# Shaping a minibinder against a strand face and a terminal helix

An arginine closes the target chain, just past a helix bearing a phenylalanine and leucines. That tail and a neighbouring face of strands form the binding site on a carboxypeptidase regulatory-like domain-containing protein from Bacteria candidate phyla.

Target: MTAKWARALAFCIAGLALASTATAEHEVFYRYVVLGYVKDVKGTPLRGVTVEVIREKTGFSYLAETDGEGFYVIVSRLGDESAGERLRVKAESQSTTIVARFDPQNHALERGTRLDFLGKKAVERPTWFASTLKRFLAR

Starting binder, 81 residues: MEDFKELIQRLFRERGIDAEVERIRVEEDDGRITIRYKVHLTRRDTGRSRTFLILVRFDEDSPESLEEQLRDQVEDIIDFL

Predicted structure:
Amino acid sequence: MTAKWARALAFCIAGLALASTATAEHEVFYRYVVLGYVKDVKGTPLRGVTVEVIREKTGFSYLAETDGEGFYVIVSRLGDESAGERLRVKAESQSTTIVARFDPQNHALERGTRLDFLGKKAVERPTWFASTLKRFLAR
Amino acid sequence: MEDFKELIQRLFRERGIDAEVERIRVEEDDGRITIRYKVHLTRRDTGRSRTFLILVRFDEDSPESLEEQLRDQVEDIIDFL
């Protein structure tokens, strides 16, 4: 009896929480999101650009292609043990290295950063990650 | 060359997502095969659509567990659809 009630209550509560988080807790813990814009020196969005995230530790790659706004989203698989891991990010002829910064004890929030390629510069904007992701998911 | 279009479509369909899959590129380097797919995904319950890239990479000699690798990528992608 108690196990059946606990499952029913957890399901109802999890249903409301899942509507707000959109993920099971174990799957959120295994990824790191890199998103942003690719634009030329004049600020014109660059569509159809392949962006690649490479784990330096393993050589594994993850890809995205920019949309009409020059926007991309890459979902890479990094678990708790990967906090502080170096990622190489490539777009066209540009390459930069970022560090996967996150609190490995926090399993409630999506992990990631924003990285923009603006002309010949790569600009990381970690404090803009969450708002940018929210706007993307609301589209 | 092996093509996993139907497997990708099946894995998404199991999650209520219709996938239009296009193989963009196949590369082979020293026995290692990399296949790039473009997938246009439509969630059946909402009609929401997005396009993603999927990269499949395996050694020609050891193609095992590609289905599990793809399931992992599918699970990650559906949360951003």

Every structure and outcome here is a computed prediction, not a laboratory measurement. All replacements are in the binder, and each mutant is made from and compared with the incumbent, the best design so far.

## The binder's strands and second helix

Q: R50, on the third strand, packs on target F136 and hydrogen-bonds to its backbone. D72, on the second helix, rests on target R77. Say whether R50→A with D72→L raises binding.

A: It doesn't; predicted binding falls. Neither new residue keeps a steady contact, and the binder shifts. Losing arginine's reach or the acid beside R77 could each be responsible.

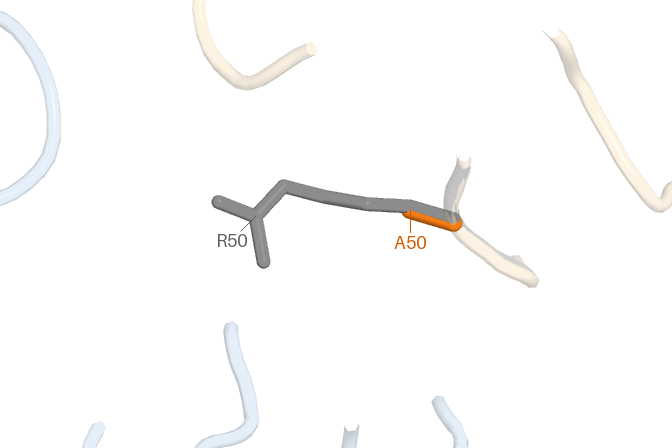
R50→A with the old binder overlaid on the new pose, the old side chain gray and the new orange; target residues, blue in close-ups, are too distant to appear. These views use one predicted model apiece and draw its polar contacts as dashes; the discussion ignores those that don't recur across predictions.

Q: Third-strand L55 packs on target S61 and L63, and D72 on target R77. Do L55→D and D72→E make a better binder?

A: No, a worse one in the model. Both new acids only graze the target, and the pose moves. Aspartate is probably too short and polar to cover L63.

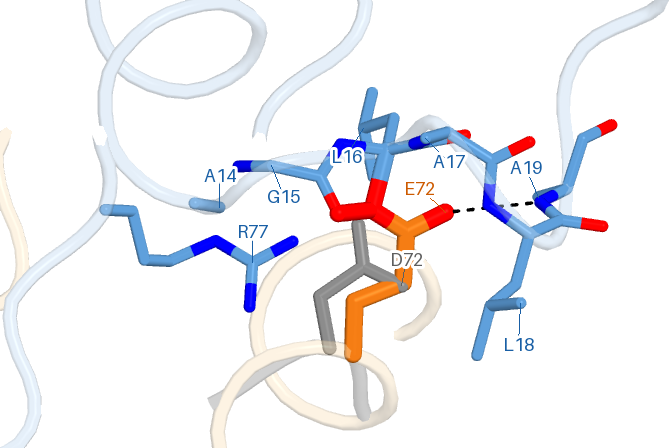
D72→E near target G15, L16 and R77, with the old binder overlaid on the new pose.

Q: On the third strand, R48 hydrogen-bonds to the backbone of target L137 and R139, and L53 packs on target L63, A64 and E65. True or false: R48→E with L53→Y would cost binding.

A: True, a loss is predicted. E48 forms a salt bridge with R139 and Y53 a hydrogen bond with E65, but the binder shifts and gives up backbone bonds to target F136 and G59. The new pairings apparently fail to compensate.

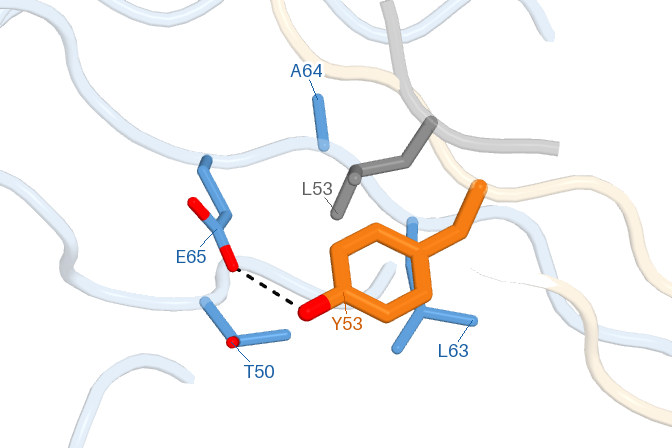
L53→Y beside target L63, A64 and E65.

Q: Second-strand R36 packs on target L63, while helical E75 brushes target R31. How does binding shift, if at all, with R36→F and E75→R?

A: The prediction shifts downward. F36 scarcely reaches L63, and R75 lies against target H26. The pose changes, breaking backbone bonds to target F136 and L137, which may explain the loss.

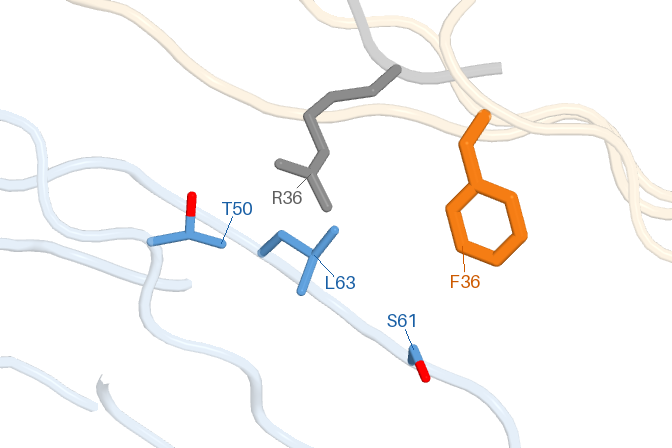
R36→F near target T50, S61 and L63.

Q: Second-strand K38 forms a salt bridge with target E65, and L53 covers target L63 through E65. Are K38→N and L53→S worth it?

A: Probably not; binding is predicted to fall. N38 hardly meets E65, and S53 retains only L63 as the binder moves. Lost charge pairing and lost nonpolar surface are both plausible causes.

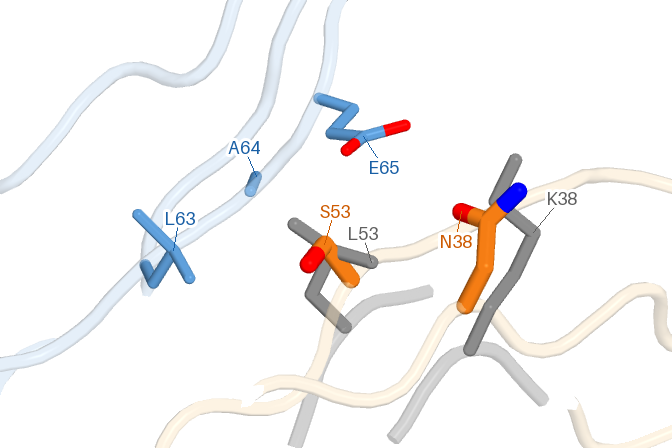
L53→S and K38→N facing target L63, A64 and E65.

## The target's tail and the patch beside it

Q: R48 and R50 hold backbone atoms of target F136, L137 and R139. Say whether R48→A with R50→L raises binding.

A: It doesn't; predicted binding drops sharply, and the model cannot place the binder reliably. Neither new side chain can donate a hydrogen bond, so the tail probably goes unanchored.

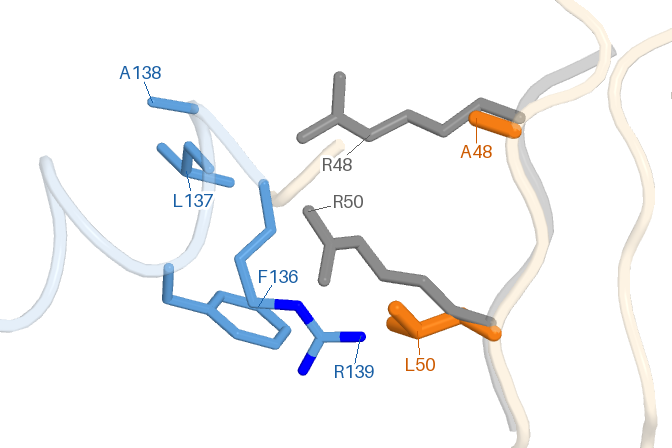
R50→L and R48→A laid onto the earlier pose, beside target F136 through R139.

Q: L55 lies on target S61 and L63. F80, in the binder's final loop, sits among target R31, V33, V75, E110, L133 and L137. Do L55→K and F80→Y make a better binder?

A: Yes, by prediction, and this mutant becomes the incumbent. K55 hydrogen-bonds to S61 while still covering L63. Y80 keeps most of the ring's packing and hydrogen-bonds to E110. Each seems to add a polar tip to a useful nonpolar body, though their shares cannot be separated.

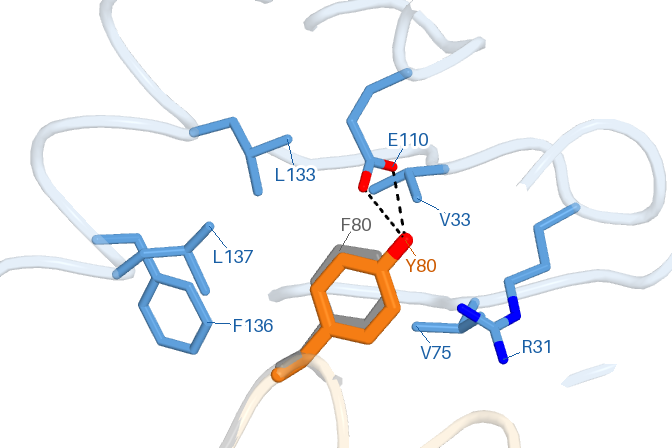
F80→Y among target R31, V33, V75, E110, L133 and L137.

Q: L53 packs on target L63 through E65, and Y80 bonds to target E110. True or false: L53→Y with Y80→F would cost binding.

A: True, the model expects a loss. Y53 again bonds to E65, but F80 leaves target E110 and L137, and backbone bonds to target S61, F136 and L137 disappear. Either the missing hydroxyl or the bulk at 53 could be the cause.

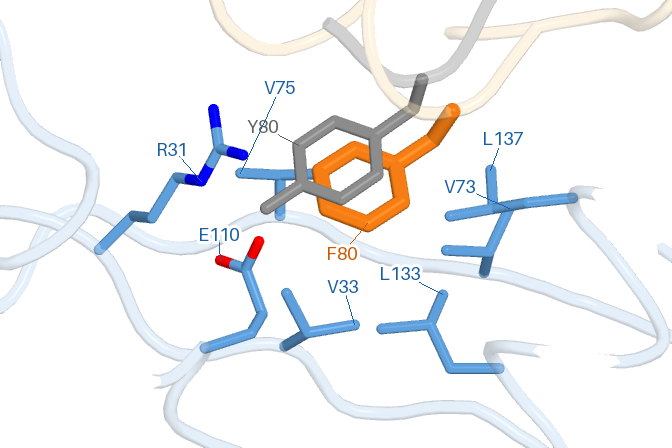
Y80→F among target R31, V33, V73, V75, E110 and L133.

Q: R50 bonds to the backbone of target F136 and R139, and Y80 occupies the patch around target V33 and L133. What happens to binding with R50→V and Y80→W?

A: It falls steeply in the prediction, leaving no trustworthy pose. Valine cannot make arginine's side-chain bonds and tryptophan lacks tyrosine's hydroxyl, so both anchors may suffer.

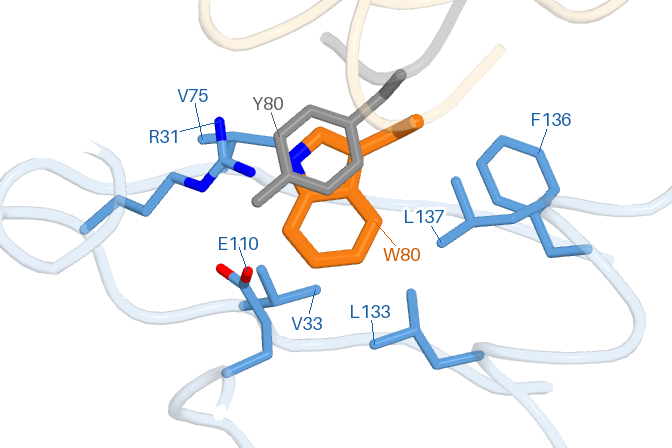
Y80→W with target V33, V75, E110, L133 and F136.

Q: R50 holds the target's tail, while helical D76 forms salt bridges with target R31 and R77. Are R50→Q and D76→W worth trying?

A: Probably not; a large loss is predicted, and the binder's placement becomes uncertain. Glutamine is shorter than arginine and uncharged, while tryptophan likely removes a favorable charge between the target's arginines.

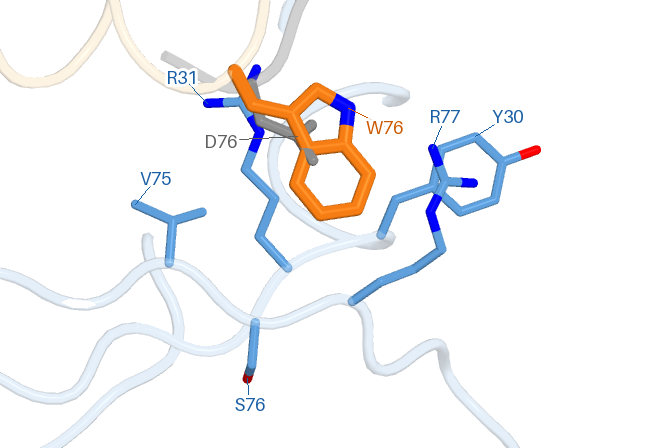
D76→W near target R31, V75 and R77.

Q: R48 bonds to the backbone of target L137 and R139, and loop residue D79 pairs with target R31. Say whether R48→K with D79→P raises binding.

A: It does in the model, giving a new incumbent. K48 preserves the backbone bonds. P79 only skims the target, and R31 trades its salt bridges with binder D76 and D79 for a hydrogen bond with Y80. Proline may steady the loop carrying that tyrosine, but neither replacement is tested alone.

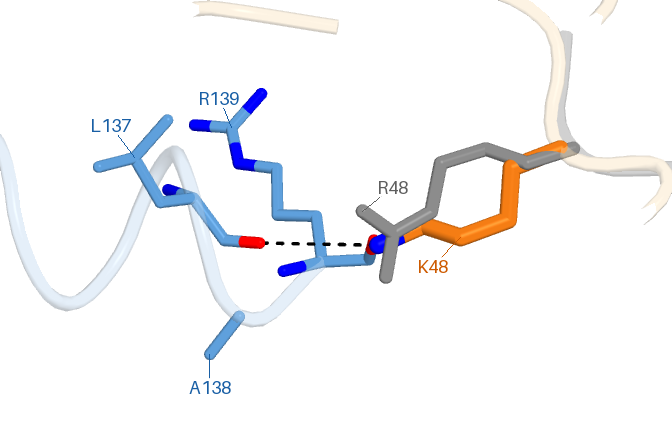
R48→K beside target L137, A138 and R139.

## Across the strand face and its borders

Q: R36 packs on target L63, and L66, on the second helix, has no lasting target contact. Do R36→E and L66→A improve the binder?

A: Yes, predicted binding rises, and this mutant takes over as incumbent. E36 still packs on L63, and A66 stays clear of the target. The contacts do not explain the gain.

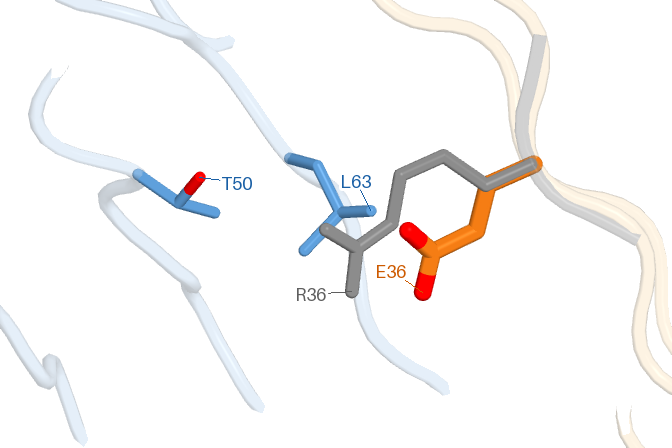
R36→E near target T50 and L63.

Q: Neither second-strand H40 nor helical E75 steadily touches the target in the incumbent. True or false: H40→Y with E75→S would cost binding.

A: False; predicted binding is about the same, and the incumbent stays. Y40 makes no steady contact. Target E25 now meets binder S75, R15 and I78, but these peripheral contacts seem to add little.

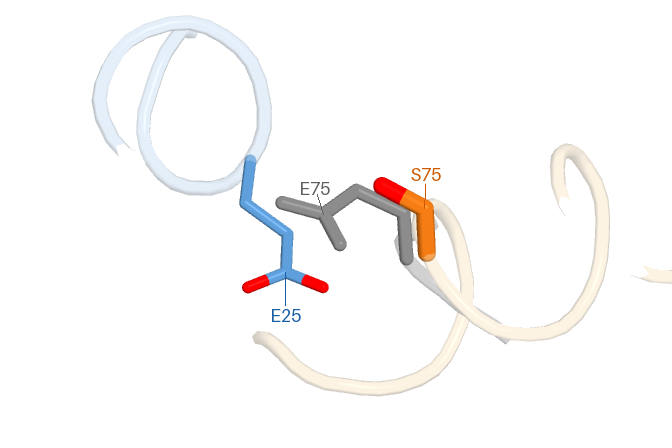
E75→S beside target E25.

Q: Third-strand R57 packs on target F60, and Y80 hydrogen-bonds to target R31 and E110. Which way does binding move, if at all, with R57→M and Y80→W?

A: Sharply downward, the model predicts. M57 still lies on F60, and W80 even extends its packing to target F136, but the hydrogen bonds vanish. This suggests that extra ring surface cannot replace the hydroxyl, although M57 may contribute.

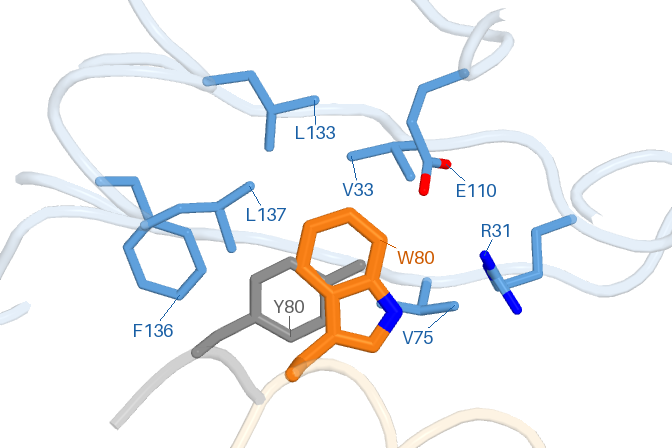
Y80→W among target R31, V33, E110, L133, F136 and L137.

Q: E36 rests on target L63 and R57 on target F60. Are E36→F and R57→K worthwhile?

A: Probably not; weaker binding is expected. F36 touches L63, but binder K55 no longer does, and K57 loses F60. The ring may displace K55, or lysine may cover F60 less well than arginine's flat tip.

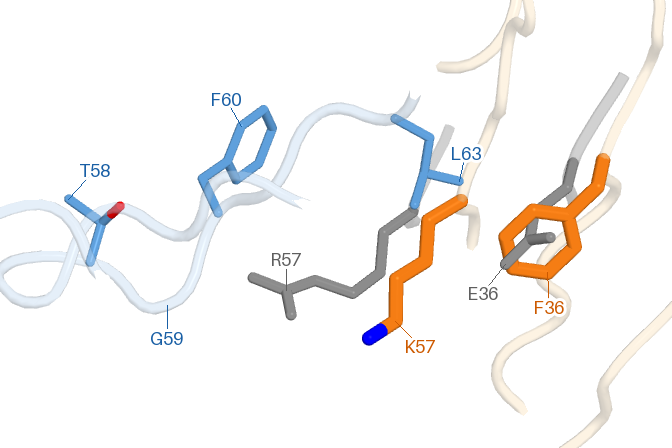
E36→F and R57→K near target G59, F60 and L63.

Q: K48 bonds to the backbone of target R139, and R50 to that of target F136 and L137. Say whether K48→V with R50→L raises binding.

A: It doesn't; predicted binding falls a long way. L50 still packs on F136, but V48 only brushes R139 and the backbone bonds are gone. The binder shifts, and its L53 slips off target A64 and E65. Packing alone appears unable to hold the tail.

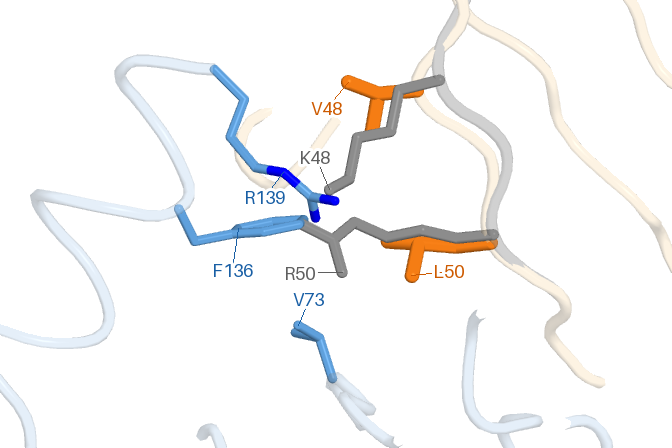
R50→L and K48→V near target V73, F136 and R139, with the old binder overlaid on the new pose.

## What the target asks of a binder

The best design carries R36→E, R48→K, L55→K, L66→A, D79→P and F80→Y. It is predicted to bind far better than the start, with a confidently modelled interface.

Final binder: MEDFKELIQRLFRERGIDAEVERIRVEEDDGRITIEYKVHLTRRDTGKSRTFLIKVRFDEDSPESAEEQLRDQVEDIIPYL

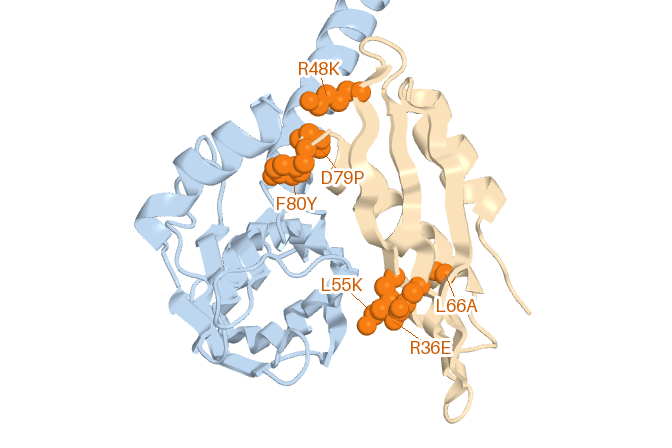
The final complex, target pale blue and binder pale orange, with side chains that differ from the start as orange spheres.

The predictions favor long, positive hydrogen-bond donors at binder positions 48 and 50, here lysine and arginine, to hold the backbone of target F136, L137 and R139. Every mutant lacking R50 fares worse, though each carries a second replacement. At 80 they favor tyrosine, with its ring on target V33, V75, L133 and L137 and its hydroxyl available to target R31 and E110.

On the strand face, the favored binder lays L53 across target L63 through E65 and pairs K38 with target E65. Its K55 reaches target S61 and E52, while E36 rests on target L63 and R57 on target F60. From the helix, acidic D72 and D76 meet target R77.

Since replacements come in pairs, the warnings are inferences. The predictions argue against nonpolar residues at 48 and 50, an acid at 48 or 55, tryptophan at 76 or 80, phenylalanine at 36, and tyrosine or serine at 53. They also discourage any new contact bought at the cost of the backbone bonds to the target's tail.